# A minibinder for RsfS, replacement by replacement

The starting design is a 66-residue minibinder, two helices joined by a loop, set against the ribosomal silencing factor RsfS from Bacillota.

Target sequence: MDTKEQAHLIAKALSSKKGLDVEVIKISDVSVLADYIVIATGTSSTHVKALADEVEYQLDEAGFSVSHVEGHRGNGWILLDYIDIIVHVFDDKSREYYNLERLWEDGTVVKFDDVD

Starting design: GEAERLAAVSEKAKSQEKVIAALKEFVAEGKKNPNPDDGDESILDYMDEVLLPRLQKGLAALKALQ

The first helix runs from the target's loop around Val30 toward its Tyr98 and Leu100. The connecting loop lies against the target's Tyr97, and the second helix crosses target strands bearing Glu70, Trp77, Leu79 and Asp81. All structures and binding effects here are computed rather than measured, so they may be mistaken.

Each step changes the binder, starting from the best design so far, and is judged against that design.

## Step 1: tyrosine 46 to isoleucine

Changing tyrosine 46 to isoleucine ranks far worse. On the second helix, the tyrosine rests against the target's His68, Leu79 and Asp81 and hydrogen-bonds to that aspartate. Isoleucine, shorter and without a hydroxyl, reaches only the target's Glu70.

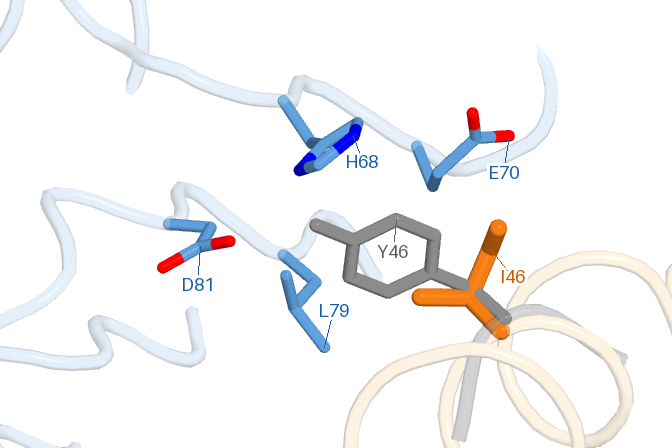
Tyrosine 46 (gray) to isoleucine (orange), with the target's His68, Glu70, Leu79 and Asp81 in blue. The close-ups each come from a single predicted structure, whose polar contacts are dashed; some don't hold up in repeat predictions, and the text doesn't count them.

## Step 2: tyrosine 46 to lysine

With tyrosine 46 changed to lysine, predicted affinity is much lower. Lysine hydrogen-bonds to the target's His68 but misses Leu79 and Asp81. Even beside acidic residues, a positive charge seems a poor substitute for the ring and its hydroxyl.

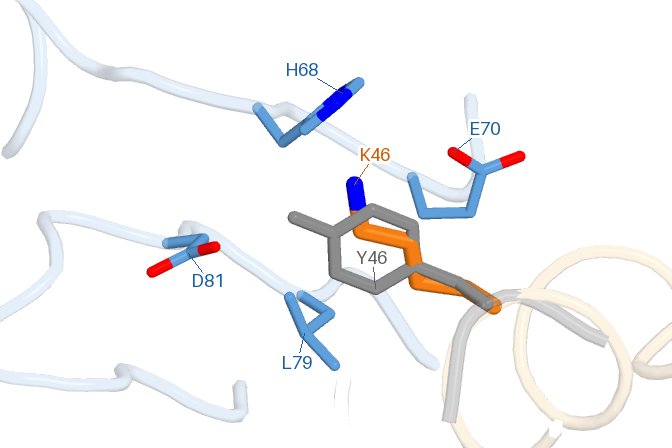
Tyrosine 46 to lysine, beside the target's His68, Glu70, Leu79 and Asp81.

## Step 3: isoleucine 43 to phenylalanine

Isoleucine 43 to phenylalanine is predicted to be harmful. This second-helix isoleucine nestles among the target's Glu70, Gly71, Trp77, Ile78 and Leu79. Phenylalanine keeps Trp77 but otherwise turns to the target's Phe90, Tyr98 and Leu100, suggesting that it is too bulky for the original spot.

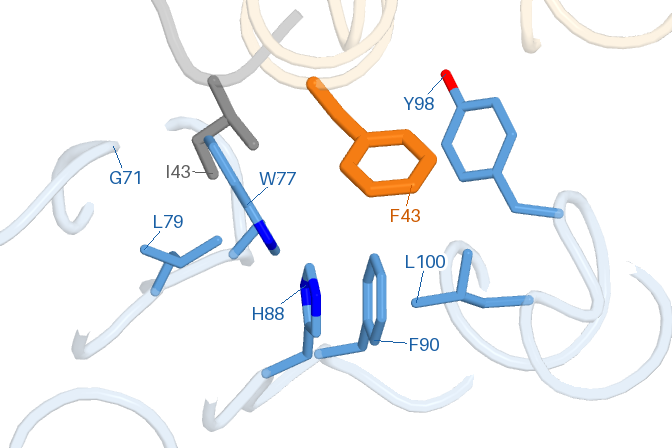
Isoleucine 43 to phenylalanine, among the target's Trp77, Leu79, Phe90 and Tyr98.

## Step 4: phenylalanine 26 to histidine

The design ranks lower when phenylalanine 26 changes to histidine. From the first helix, phenylalanine meets the target's Trp77, Tyr98 and Leu100. The smaller, more polar ring loses Trp77 and probably suits this hydrophobic patch less well.

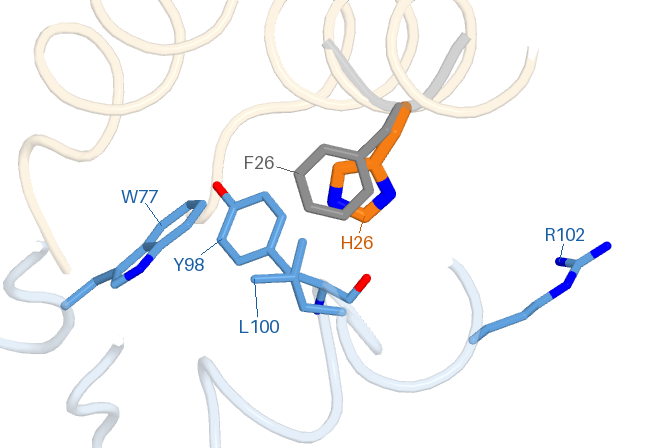
Phenylalanine 26 to histidine, with the target's Trp77, Tyr98 and Leu100.

## Step 5: leucine 44 to isoleucine

Leucine 44 to isoleucine is predicted to be harmless, though no improvement. Either isomer offers the target's Trp77 a nonpolar contact from the second helix.

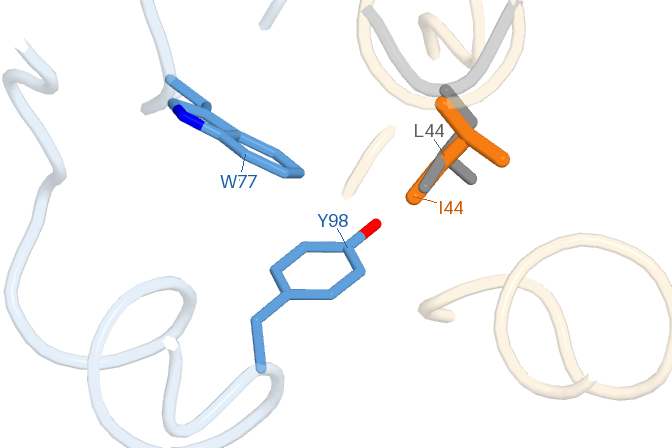
Leucine 44 to isoleucine, near the target's Trp77 and Tyr98.

## Step 6: asparagine 35 to valine

Changing asparagine 35 to valine leaves the ranking about the same. This loop position still leans on the target's Tyr97 and Tyr98 but loses its hydrogen bond to Ser94, which appears dispensable.

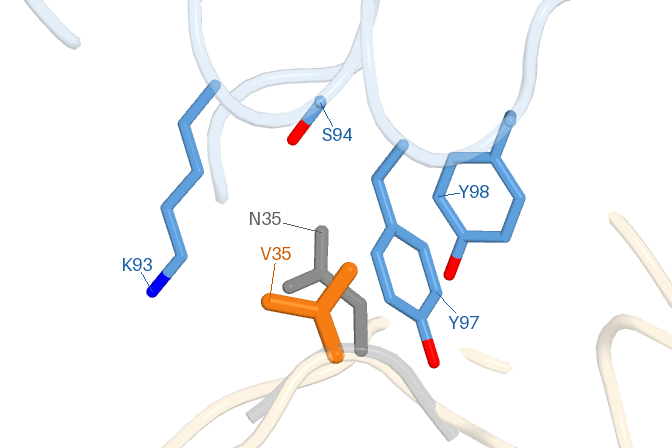
Asparagine 35 to valine, with the target's Ser94, Tyr97 and Tyr98.

## Step 7: leucine 44 to methionine

Predicted affinity hardly moves on changing leucine 44 to methionine. The longer, flexible side chain reaches the target's Tyr98 as well as Trp77, without evident benefit.

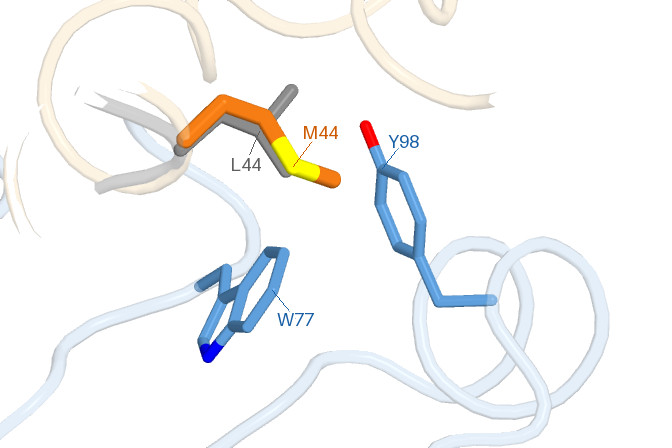
Leucine 44 to methionine, beside the target's Trp77 and Tyr98.

## Step 8: leucine 44 to glutamine

Leucine 44 to glutamine ranks about level. Glutamine trades contact with the target's Trp77 for a hydrogen bond to its Tyr98, while the binder's Asp40 lets go of both. Position 44 seems tolerant, and leucine stays.

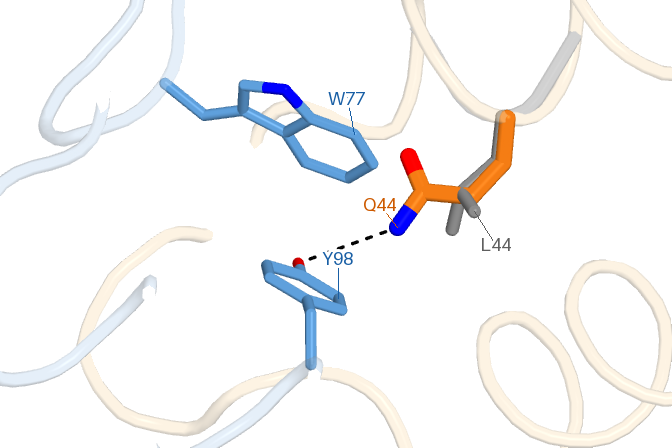
Leucine 44 to glutamine, with the target's Trp77 and Tyr98.

## Step 9: phenylalanine 26 to glutamine

Changing phenylalanine 26 to glutamine makes the design less likely to bind, by the model. A hydrogen bond to the backbone of the target's Tyr98 replaces the ring's packing, and the binder's Asn35 loses its contacts too. As with histidine, lost hydrophobic contact is the likely cost.

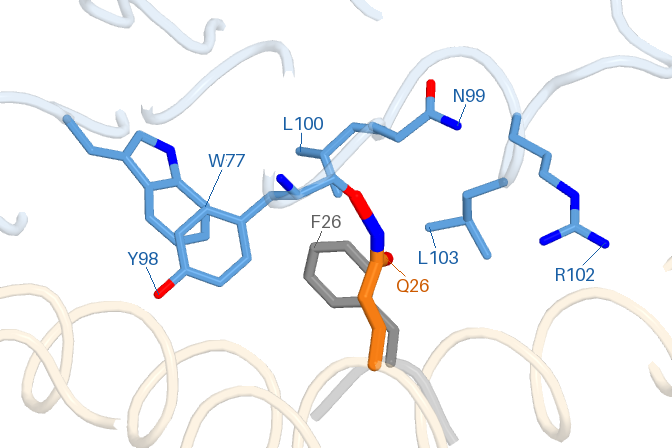
Phenylalanine 26 to glutamine, among the target's Trp77, Tyr98, Leu100 and Leu103.

## Step 10: lysine 12 to asparagine

Lysine 12 to asparagine has little effect on the ranking. This first-helix position gives up its hydrogen bond to the backbone of the target's Ser28 and finds no lasting partner. The binder's Ser15, Gln16 and Leu62 also shed contacts, while its Gly1 and Arg5 gain some, perhaps compensating.

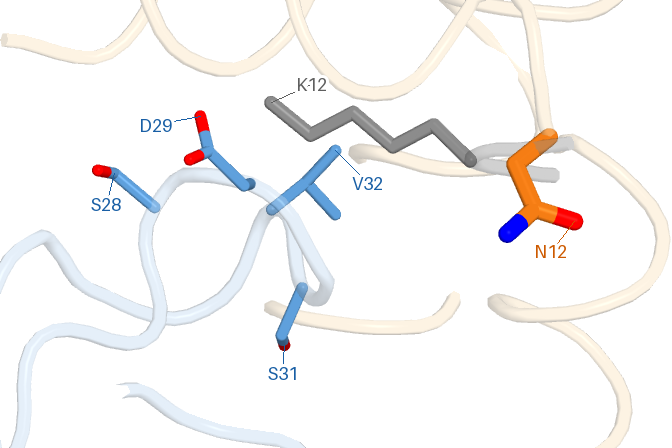
Lysine 12 to asparagine, near the target's Ser28, Asp29, Ser31 and Val32.

## Step 11: serine 42 to alanine

Serine 42 to alanine ranks better and is carried forward. Alanine still touches the target's Glu70 but cannot hydrogen-bond to it as serine does. Elsewhere, the first helix gains packing against the target's Ser31 and Val32, while the binder's loop loses hydrogen bonds. These mixed contacts offer no clear explanation, though alanine's preference for helices may steady the second helix.

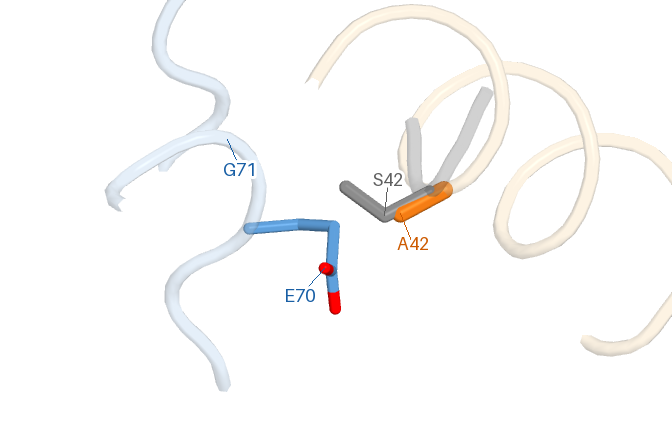
Serine 42 to alanine, beside the target's Glu70 and Gly71.

## Step 12: leucine 44 to methionine, tyrosine 46 to glutamine

Together, leucine 44 to methionine and tyrosine 46 to glutamine rank far lower. Methionine again adds contact with the target's Tyr98. Glutamine hydrogen-bonds to the target's His68 but loses Leu79 and Asp81. The earlier single replacements point to the missing tyrosine as the probable cause.

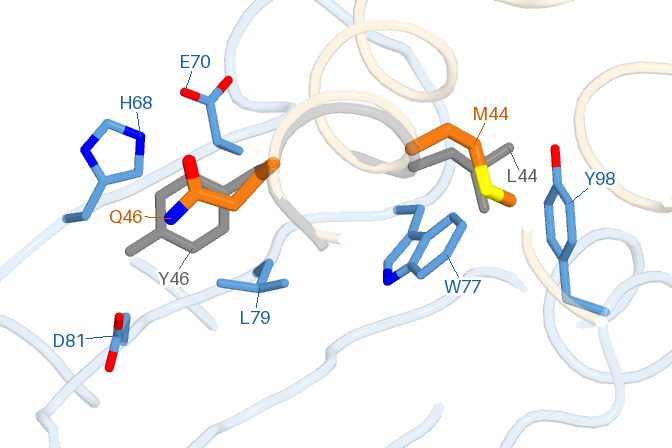
Tyrosine 46 to glutamine and leucine 44 to methionine, with the target's His68, Trp77, Leu79 and Asp81.

## Step 13: lysine 12 to methionine, aspartate 38 to proline

Changing lysine 12 to methionine and aspartate 38 to proline is predicted to be helpful, and both are kept. Lysine's contacts with the target's Ser28 and Val32 give way to methionine packing along Asp29 and Val30. In the binder's loop, position 38 only grazes the target before and after. Nonpolar packing or a stiffer loop could each help, but neither replacement is tested alone.

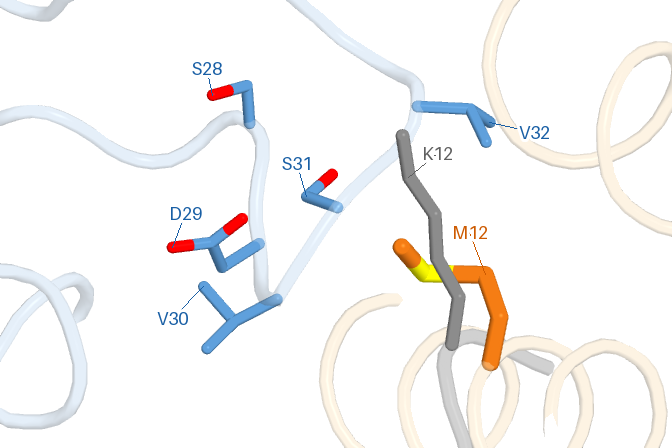
Lysine 12 to methionine, along the target's Ser28 through Val32.

## Step 14: aspartate 37 to histidine

With aspartate 37 changed to histidine, the design is about as likely to bind, by the model. This loop aspartate sits near the target's Asp91, also negative. Histidine hydrogen-bonds to Asp91 but gives up a bond to the target's Gly76 backbone, possibly an even trade. Aspartate stays.

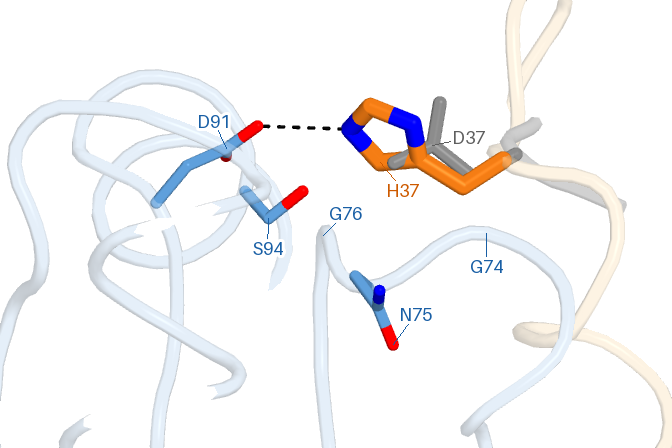
Aspartate 37 to histidine, near the target's Gly76 and Asp91.

## Step 15: phenylalanine 26 to histidine, proline 34 to alanine

Pairing phenylalanine 26 to histidine with proline 34 to alanine lowers predicted affinity. Histidine bonds to the target's Tyr98 backbone but again loses Trp77, and alanine drops the loop proline's faint contact with the target's Tyr97. Histidine alone ranks lower in step 4, so it may account for this result.

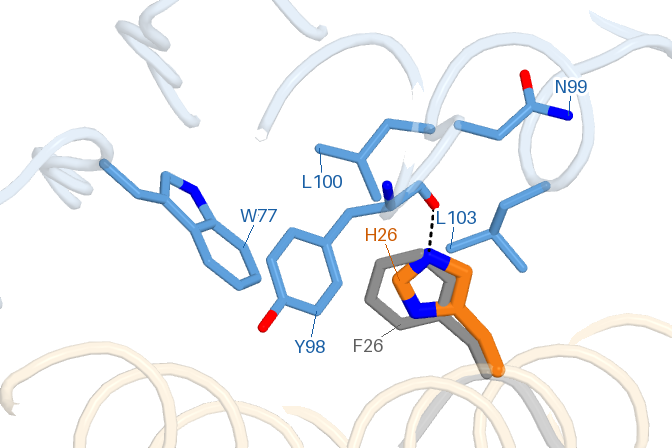
Phenylalanine 26 to histidine, beside the target's Trp77, Tyr98, Leu100 and Leu103.

## Step 16: leucine 55 to alanine

Leucine 55 to alanine ranks higher and joins the best design so far. The second-helix leucine presses against the target's Leu33, which alanine merely brushes. The binder's Leu51 also leaves Leu33 as its Arg54 moves in, and its Asp37 gains a salt bridge to the target's Lys93. A smaller side chain may let the binder settle differently, though the contacts do not establish why it helps.

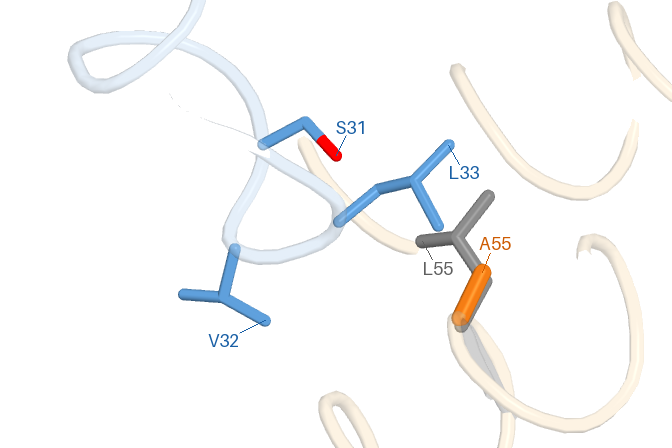
Leucine 55 to alanine, with the target's Ser31, Val32 and Leu33.

## Step 17: glycine 30 to serine

Glycine 30 to serine ranks much the same and is not kept. Serine turns a glancing contact between the first helix and the target's Tyr98 into a firmer one, apparently worth little.

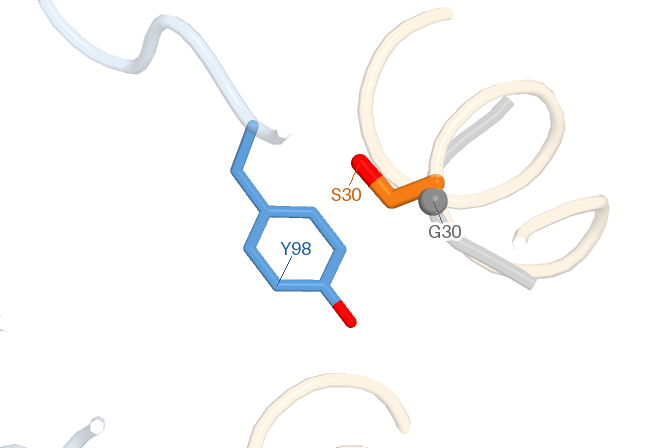
Glycine 30 to serine, next to the target's Tyr98.

## Step 18: glutamine 16 to isoleucine

Changing glutamine 16 to isoleucine ranks worse. Both side chains reach from the first helix to the target's Ser31 and Val32, but only glutamine hydrogen-bonds to the serine and to the valine's backbone. This target loop seems to need a polar partner here.

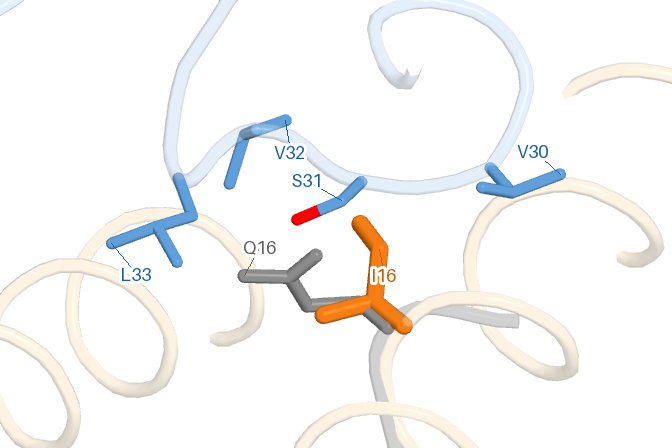
Glutamine 16 to isoleucine, along the target's Val30 through Leu33.

## Step 19: aspartate 40 to lysine, methionine 47 to valine

Aspartate 40 to lysine with methionine 47 to valine is predicted to be harmless, but neither second-helix replacement is kept. Lysine stays against the target's Trp77 and Tyr98, with its hydrogen bond going to the Asn75 backbone instead of Tyr98. Valine loses methionine's contact with the target's Trp77. The separate effects could be small or could cancel.

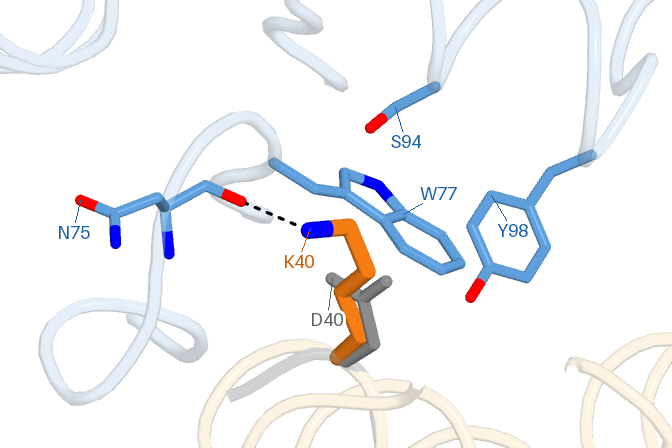
Aspartate 40 to lysine, with the target's Asn75, Trp77 and Tyr98.

## The final design

The best design overall comes from step 16 and ranks far better than the start, with a confidently predicted interface. It carries lysine 12 to methionine, aspartate 38 to proline, serine 42 to alanine and leucine 55 to alanine.

Final sequence: GEAERLAAVSEMAKSQEKVIAALKEFVAEGKKNPNPDPGDEAILDYMDEVLLPRAQKGLAALKALQ

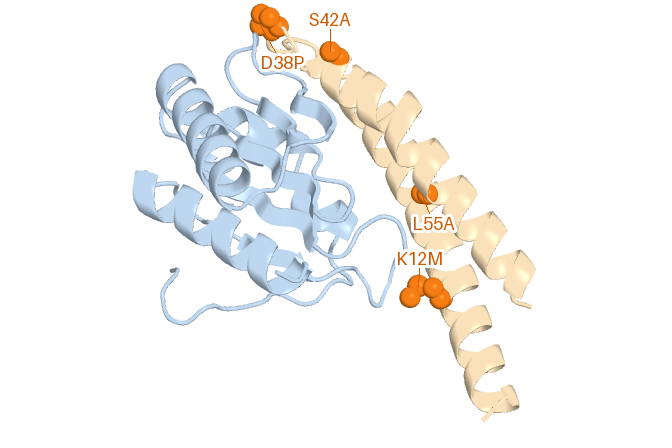
The final complex, with the target pale blue, the binder pale orange and side chains that differ from the start as orange spheres.

## What RsfS wants from a binder

Above all, the predictions favor tyrosine at binder position 46, lying on the target's Leu79 and hydrogen-bonding to its Asp81. They also favor a compact, branched isoleucine at 43 against the target's strands, a nonpolar phenylalanine ring at 26 beside the target's Trp77, and a hydrogen-bonding glutamine at 16 facing the target's Ser31 and Val32.

Around these anchors, the model prefers small alanines at binder positions 42 and 55, and Met12 together with Pro38. Positions 30, 35, 37 and 44 tolerate the replacements tried, with no predicted reward for extra contacts. The changes to avoid, by these predictions, are removing the binder's Tyr46, putting a bulky ring at 43, making 26 polar and stripping the hydrogen bonds from 16.